# Nanobody binder for a Lachnospiraceae GNAT-family acetyltransferase

The target site has a single tryptophan, a broad aromatic surface on a strand, with a proline and a methionine close by in sequence. Around this greasy patch lie charged residues of both signs, so a binder here has to satisfy oily and charged neighbours at once. The target is a GNAT-family acetyltransferase from Lachnospiraceae, possibly one domain of a longer protein; enzymes of this family typically move an acetyl group from acetyl-CoA to a substrate.

Every structure and every binding outcome on this page is computed; nothing has been measured.

Target: MRVVLKPVERDDITDKVMARFEQPQTTYYFITNGDEEVGVIRIVDKKDGSRKRISPIWVMSEYRNKGYARQAILEAERVYGANDWCLETILQEKGNLHLYESLGYHQTGRIDKINDRMDIVYYEKD

Starting nanobody: QVQLQESGGGLVQAGGSLRLSCTVSGRTDNTIEMGWFRQAAGKGREFVAAMDVATGRKYHTDSVKGRFTISKDSAKNTMYLQMNSLKPEDTAVYYCAHLSVERIGGRLKLIINWGQGTQVTVSS

Predicted starting complex, target first:
């Protein structure tokens, strides 16, 4: 398995409003393995001393639990550098917590309670 | 196919509040972001707020931070925009937006779906 991140081009979007979803220093990528496109990852790198951010990462249902999300994060770290990352995830999604912790991310201790069924946990990697 | 229905717009005095709703029908398991855009008369459509579905992270444009809050009903299929401390500059048609990933012709595409819009008018 060799995961490569391919930038999303405007021809890959059904409406040219995509730039309005984009924040400064934001890039969407397709997660690819050979000729297969298996998901999307969005990376924010403001280049102002703040942490780089993954938000979101999404793998198509038929490709889940095959290591693609892990490899996409590793490839993002290879391209952008391995240090100074952050992300958020939903506490109740236990598989995601395990994934990020196995990659060296740690919880910051901040938890935002949204409702009785959803809390947002914050992760960083130094 | 995804369909979006906005509601909750109307006329309100400056300083007032409104809550917009967006009900989503159709397939939602491939949704990566949902959000709100607005379009004032004679202007282009501009970003207001969004939520990353997988992480719950919320984004707000600077001009609405502290006044508007995007949220989602945990029973699902409805997204909200709580608008407080409204100003005449917030007058616009507000559109719900839905970003999904689909395979079309063997390739992935990012698909943006829009609602019909709901008018918000803030009088001074």
């Amino acid at each position: 398995m060799r995961v490569v991140l391919k930038p999303v081009e405007r021809d890959d979007i059904t409406d040219k409003v995509m730039a309005r979803f984009e924040q400064p220093q934001t890039t969407y990528y397709f997660i690819t393995n050979g000729d297969e496109e298996v998901g999307v990852i969005r990376i924010v790198d403001k280049k102002d001393g703040s942490r780089k951010r993954i938000s979101p990462i999404w793998v198509m249902s038929e490709y889940r639990n095959k290591g693609y999300a892990r490899q996409a994060i590793l490839e993002a770290e290879r391209v952008y550098g391995a240090n100074d990352w952050c992300l958020e995830t939903i506490l109740q999604e236990k598989g995601n917590l395990h994934l990020y912790e196995s990659l060296g991310y740690h919880q910051t201790g901040r938890i935002d309670k949204i409702n009785d069924r959803m809390d947002i946990v914050y992760y960083e990697k130094d | 196919q995804v369909q979006l229905q906005e509601s909750g717009g109307g006329l309100v005095q400056a300083g007032g509040s409104l809550r917009l709703s967006c009900t989503v029908s159709g397939r939602t398991d491939n949704t990566i972001e949902m959000g709100w855009f607005r379009q004032a008369a004679g202007k282009g459509r501009e970003f207001v707020a969004a939520m990353d579905v997988a992480t719950g992270r919320k984004y707000h444009t600077d001009s609405v931070k502290g006044r508007f809050t995007i949220s989602k009903d945990s029973a699902k299929n409805t997204m909200y925009l709580q608008m407080n401390s409204l100003k005449p500059e917030d007058t616009a048609v507000y559109y719900c937006a839905h970003l999904s990933v689909e395979r079309i012709g063997g390739r992935l595409k990012l698909i943006i779906n829009w609602g019909q819009g709901t008018q918000v008018t803030v009088s001074s």

Residues are numbered sequentially along each chain as shown, not by an antibody scheme. The tryptophan is W58. In the starting model, binder residues N30, I32 and V101 rest against it. Binder R107 forms a salt bridge with target E37, and the backbone of binder L110 pairs with the backbones of target D12 and T14. Each candidate below is compared with the incumbent, the best design so far.

## 1. K to F at position 109

K109 is in the binder's CDR3. Its side chain hydrogen-bonds to the backbone of target D11 and lies against D12. It is through K to F at position 109 that the binder is modified, and its predicted affinity for the target falls. The incumbent stays as it was. F109 still touches D12 but loses the hydrogen bond to D11, and nearby I112 loses its contacts with I13 and T14. Probably an oily ring is a poor substitute for a positive charge beside an acidic residue.

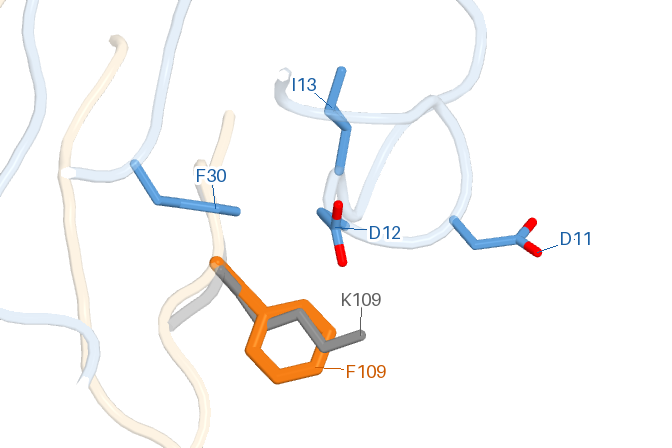
K to F at position 109, with the old side chain in gray, the new one in orange and target residues D11, D12, I13 and F30 in blue. Throughout, dashed lines are the polar contacts of just the one model drawn; the discussion ignores those that don't recur across predictions.

## 2. L to V at position 110

L110, also in CDR3, reaches target V8, I13 and Y28, while its backbone pairs with D12 and T14. For the L to V variant, the interface with the target is predicted to bind worse, and the change is dropped. V110 keeps the backbone pairing and the I13 contact. It gives up V8 and Y28 and touches F21 and F30 instead. The shorter side chain probably fills this oily pocket less well.

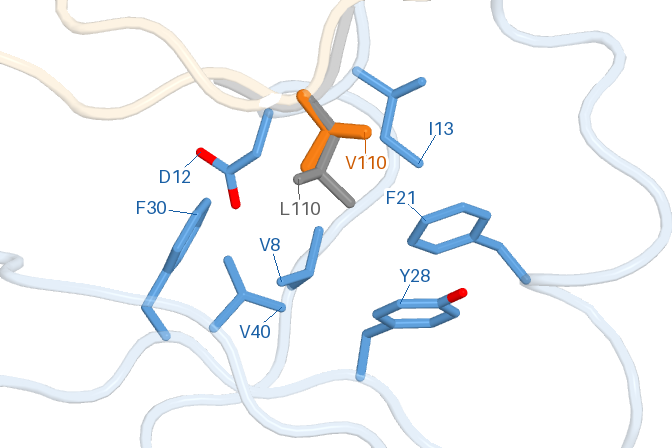
L to V at position 110, drawn with target residues V8, D12, I13, F21, Y28, F30 and V40.

## 3. V to Y at position 101

V101 in CDR3 nestles against target V40 and W58. The predicted grip of the V to Y variant on the target loosens, and by a large margin; the incumbent remains. Y101 touches M60 but neither V40 nor W58. Binder N30 also leaves W58, and L108 loses its backbone hydrogen bond to E37. New salt bridges from D52 to R42 and from R103 to E37 do not make up for this in the prediction. The likely reason is size: a tyrosine seems too bulky for the space valine fills.

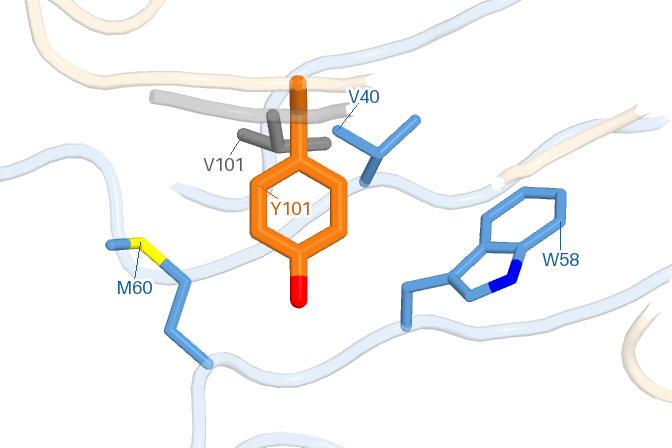
V to Y at position 101, drawn with target residues V40, W58 and M60.

## 4. L to T at position 108

L108 in CDR3 contacts target F30, E37, G39 and M60, and its backbone hydrogen-bonds to E37. As a result of L to T at position 108, predicted affinity decreases, so leucine stays. T108 still meets F30, E37 and M60, but the G39 contact and the backbone hydrogen bond are gone. Threonine is smaller and more polar than leucine, which probably suits F30 and M60 less.

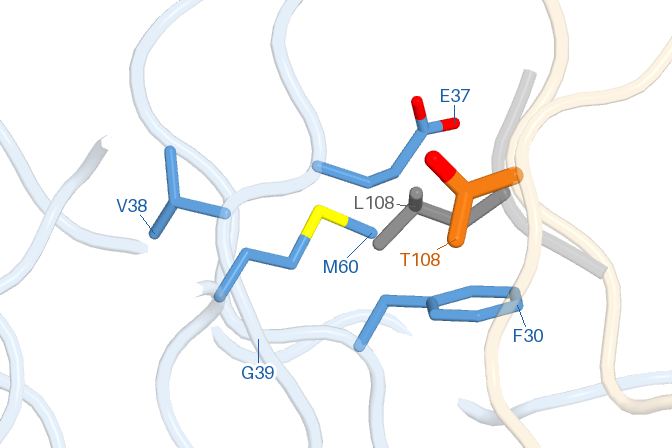
L to T at position 108, drawn with target residues F30, E37, V38, G39 and M60.

## 5. R to Y at position 57

R57 in CDR2 forms a salt bridge with target E88, but it also lies against R53, a residue of the same charge. It is through R to Y at position 57 that the binder is modified, and its predicted affinity for the target rises. The change is carried forward. Y57 hydrogen-bonds to R53 and touches both R53 and E88. Nearby, I32 and E33 gain contact with P56. A plausible reason is that the neutral tyrosine removes the repulsion from R53, which outweighs the lost salt bridge.

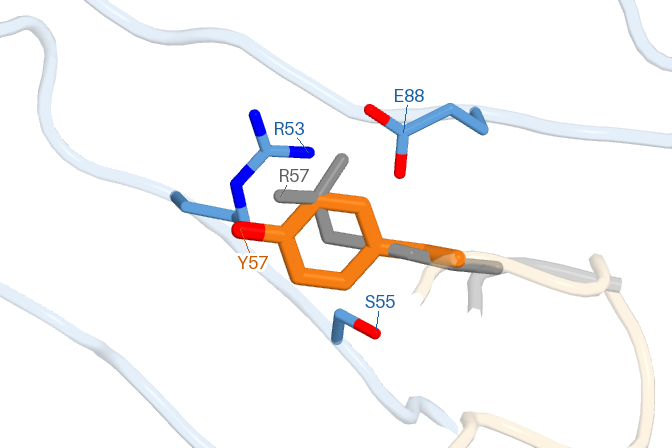
R to Y at position 57, drawn with target residues R53, S55 and E88.

## 6. D to N at position 52

In the new incumbent, D52 of CDR2 hydrogen-bonds to target S55 and touches P56. For the D to N variant, the interface is predicted to bind no differently, and the aspartate stays for now. N52 keeps both contacts and adds a hydrogen bond to E88, while E33 gains a salt bridge with R42. Losing a negative charge near E88 looks favorable on paper, but the contacts do not explain why it brings no predicted gain.

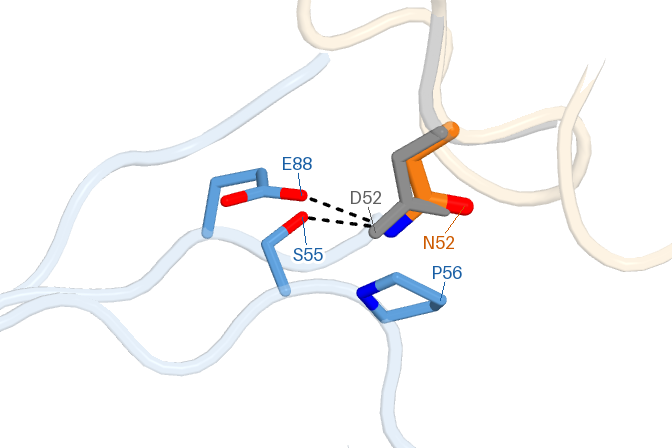
D to N at position 52, drawn with target residues S55, P56 and E88.

## 7. G to Q at position 56

G56 in CDR2 has no steady contact with the target. The predicted grip of the G to Q variant on the target tightens, and glutamine joins the incumbent beside Y57. Q56 makes only light contact with I114 and M118, and Y57 now also touches S55. The added side chain offers a little more surface to the target, though such thin contacts explain the gain only in part.

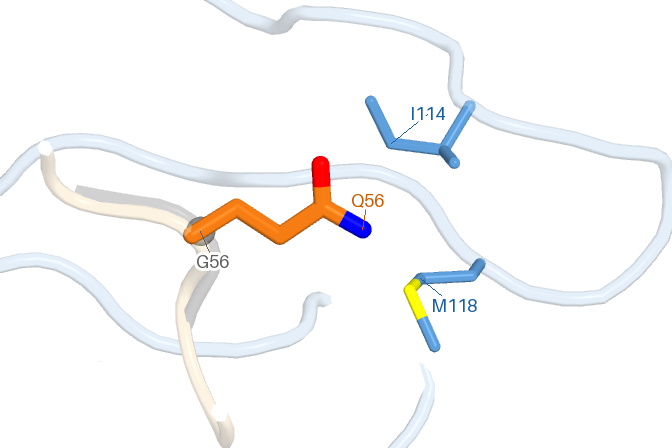
G to Q at position 56, drawn with target residues I114 and M118.

## 8. Y to D at position 59, L to S at position 108, I to T at position 112

Three changes arrive together. Y59 in CDR2 lies against target Q23 and R42; L108 covers F30, E37, G39 and M60 and has its backbone hydrogen bond to E37; I112 in CDR3 touches I13, D15 and M18. As a result of the three changes, predicted affinity decreases, and none is kept. D59 forms a salt bridge with R20. S108 retains only F30 and E37, and T112 retains M18 and a backbone hydrogen bond to T14. The loss of oily surface at 108 may contribute, but this candidate cannot separate the three effects.

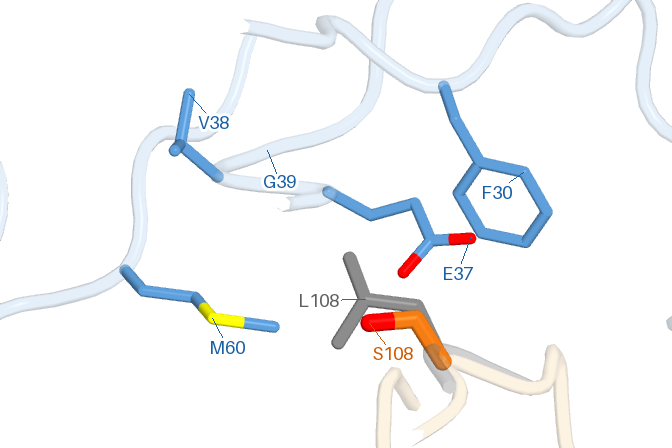
L to S at position 108, one of the three changes, drawn with target residues F30, E37, V38, G39 and M60.

## 9. D to W at position 52

D52 still hydrogen-bonds to target S55 and touches P56. It is through D to W at position 52 that the binder is modified, and its predicted affinity for the target falls. The incumbent keeps its aspartate. W52 touches R42, S55 and P56 and hydrogen-bonds to S55, so its own contacts increase. Meanwhile E33 loses contact with Y28 and P56, and Y57 loses S55. The large ring may be crowding its neighbours.

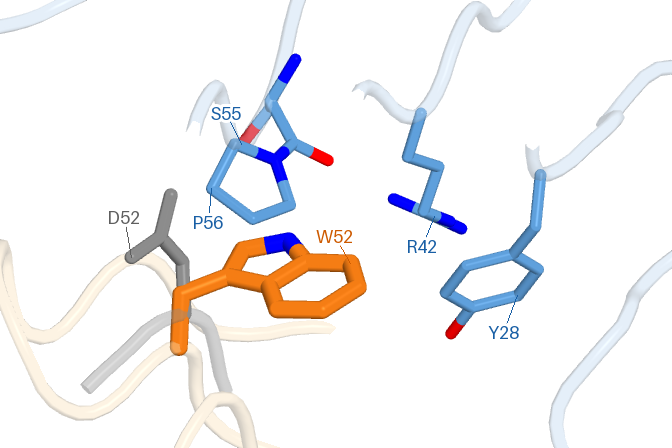
D to W at position 52, drawn with target residues Y28, R42, S55 and P56.

## 10. L to Y at position 108

L108 holds the same contacts as before: F30, E37, G39 and M60, plus the backbone hydrogen bond to E37. For the L to Y variant, the interface is predicted to bind worse, and leucine remains. Y108 keeps only E37 and M60. R103 loses its hydrogen bond to the backbone of E37 and its contact with M60. A bulky aromatic ring probably fits poorly where leucine sat.

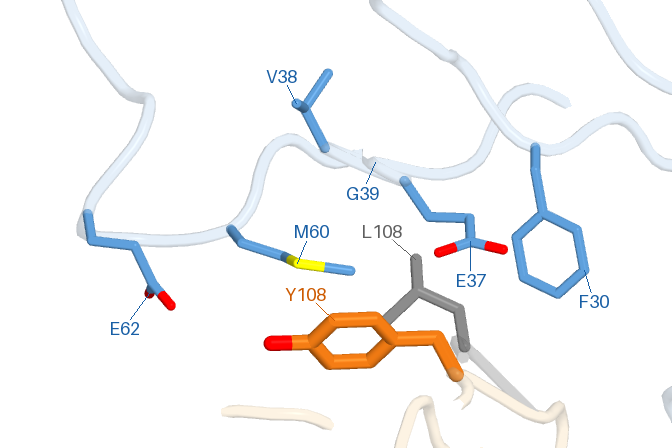
L to Y at position 108, drawn with target residues F30, E37, V38, G39, M60 and E62.

## 11. I to V at position 112

I112 touches target I13, D15 and M18. The predicted grip of the I to V variant neither tightens nor loosens, and isoleucine stays. V112 keeps D15 and gains a backbone hydrogen bond to T14, but no longer reaches I13 or M18. The two side chains are both oily and close in size, which may be why the difference is so small.

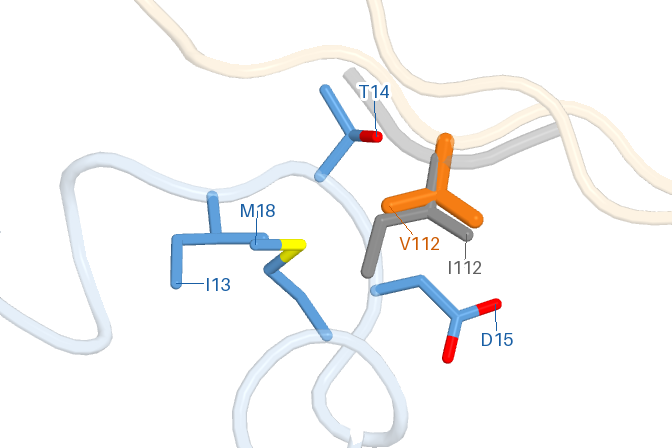
I to V at position 112, drawn with target residues I13, T14, D15 and M18.

## 12. D to N at position 52, V to A at position 53, I to T at position 112

Here D52 hydrogen-bonds to target S55 and touches P56, V53 in CDR2 has no steady target contact, and I112 touches I13, D15 and M18. As a result of the three changes together, predicted affinity increases, and all three enter the incumbent. N52 hydrogen-bonds to both S55 and E88, A53 still makes no steady contact, and T112 keeps only D15. E33 gains a salt bridge with R42, and T55 a hydrogen bond to E88. The added polar contacts may help, but the gain belongs to the set: N52 alone brought no predicted change in an earlier incumbent.

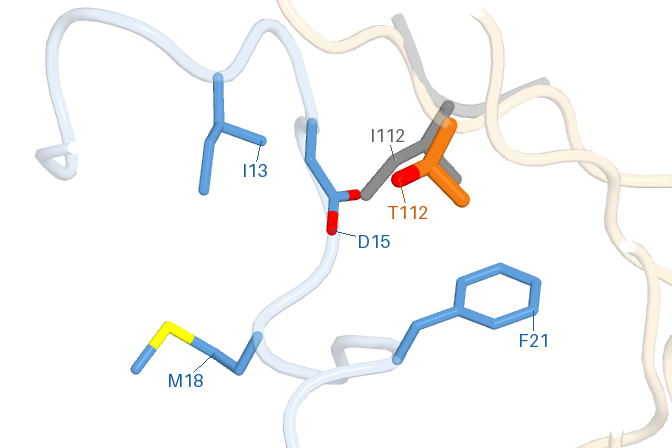
I to T at position 112, one of the three changes, drawn with target residues I13, D15, M18 and F21.

## 13. Y to W at position 59

Y59 lies against target Q23 and R42. It is through Y to W at position 59 that the binder is modified, and its predicted affinity for the target holds steady. The incumbent keeps tyrosine. W59 touches the same two residues, so one flat aromatic side chain seems to serve about as well as the other.

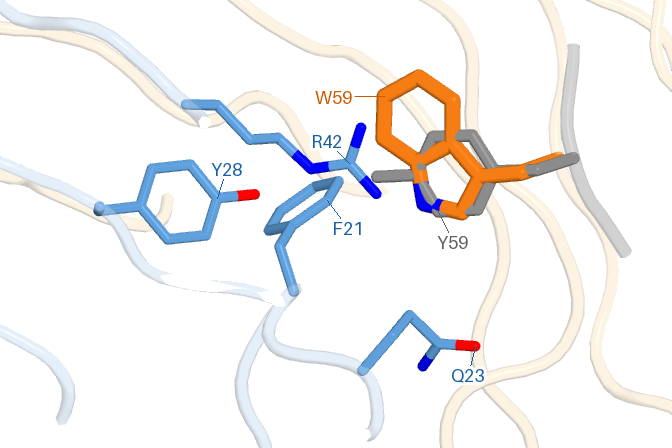
Y to W at position 59, drawn with target residues F21, Q23, Y28 and R42.

## 14. L to I at position 108

L108 again contacts target F30, E37, G39 and M60, with its backbone hydrogen bond to E37. For the L to I variant, the interface is predicted to bind no differently, and leucine stays. I108 gives up only G39 and keeps the backbone hydrogen bond. Isoleucine has leucine's size and oiliness, which probably accounts for the match.

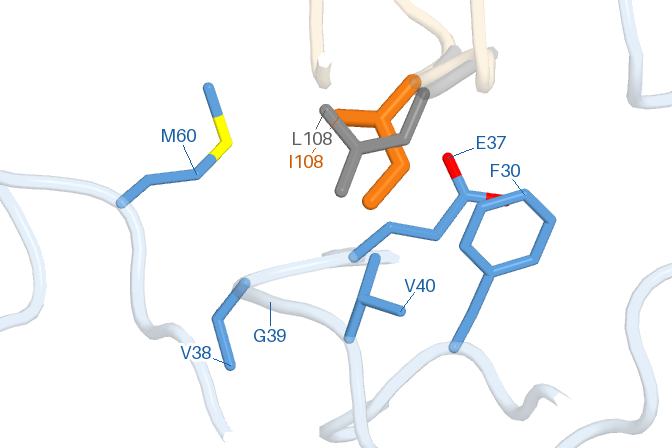
L to I at position 108, drawn with target residues F30, E37, V38, G39, V40 and M60.

## 15. I to V at position 111

I111 in CDR3 makes only slight contact with target T14. The predicted grip of the I to V variant neither tightens nor loosens, and isoleucine is retained. V111 has the same slight contact. With so little interface at stake, a small trim would be expected to matter little.

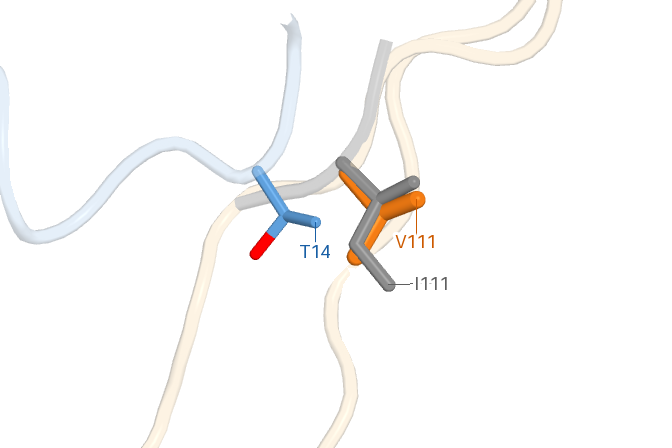
I to V at position 111, drawn with target residue T14.

## 16. L to R at position 108

L108 starts from its usual contacts with target F30, E37, G39 and M60 and its backbone hydrogen bond to E37. As a result of L to R at position 108, predicted affinity holds, and the incumbent is unchanged. R108 forms a salt bridge with E36, its side chain hydrogen-bonds to the backbone of E37, and it still touches M60. R103 and K109 each lose a hydrogen bond to the target backbone. The new charge pairing probably offsets the lost oily contact.

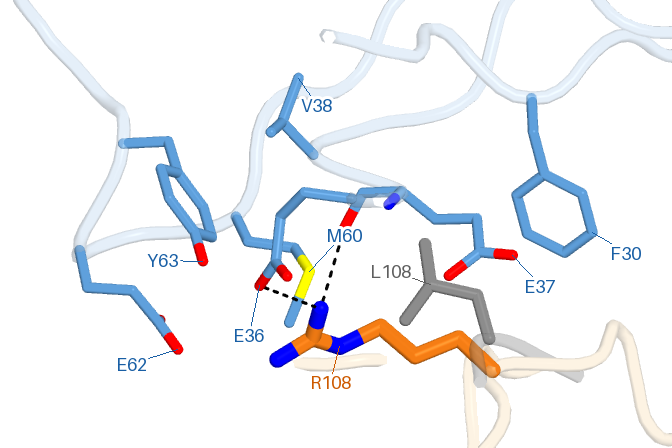
L to R at position 108, drawn with target residues F30, E36, E37, V38, M60, E62 and Y63.

## 17. L to N at position 99

L99 in CDR3 touches target F21 and Y28. It is through L to N at position 99 that the binder is modified, and its predicted affinity for the target holds steady. Leucine remains. N99 keeps F21 and loses Y28. The contacts alone do not show why losing an oily side chain costs nothing here.

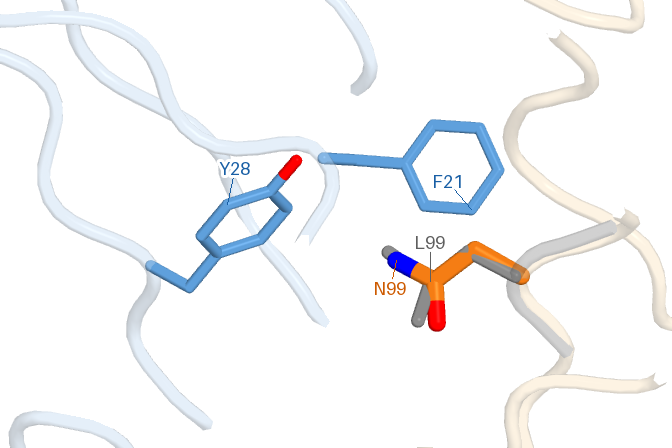
L to N at position 99, drawn with target residues F21 and Y28.

## The final design

The overall best is the incumbent from candidate 12. It carries N52, A53, Q56, Y57 and T112, and is predicted to bind far better than the starting nanobody.

Final nanobody: QVQLQESGGGLVQAGGSLRLSCTVSGRTDNTIEMGWFRQAAGKGREFVAAMNAATQYKYHTDSVKGRFTISKDSAKNTMYLQMNSLKPEDTAVYYCAHLSVERIGGRLKLITNWGQGTQVTVSS

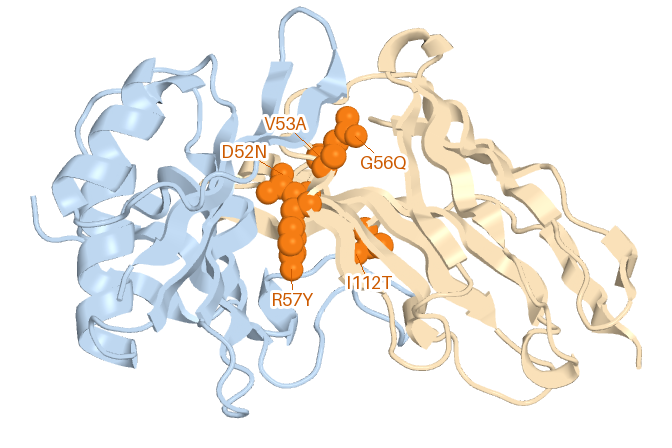
The whole final complex, with the target in pale blue, the binder in pale orange and the side chains that differ from the start as orange spheres.

## What this target wants from a binder

The predictions favor a CDR3 that fits closely. Position 101 wants a small oily side chain against V40 and W58; tyrosine there brings the largest predicted loss. Position 110 favors leucine over valine. Position 108 accepts leucine or isoleucine, or an arginine that can pair with E36, while threonine and tyrosine do worse; serine was seen only in a losing set. Position 109 favors lysine over phenylalanine beside D11 and D12.

In CDR2, the predictions favor a neutral tyrosine at 57, next to R53 and E88, and glutamine over glycine at 56. Position 52 suits a compact polar residue near S55 and E88: aspartate and asparagine score alike when swapped alone, and tryptophan does worse. Position 59 takes either tyrosine or tryptophan.

Some positions are forgiving. Valine is tolerated at 111 and 112, and asparagine at 99. Threonine at 112 appears in one losing set and one winning set, so its own effect is unresolved, as is that of alanine at 53.

What to avoid, on these predictions, is bulk at 101 or 52, a positive charge at 57 facing R53, and the loss of the positive charge at 109. More contacts at one position do not guarantee a better design if its neighbours lose theirs.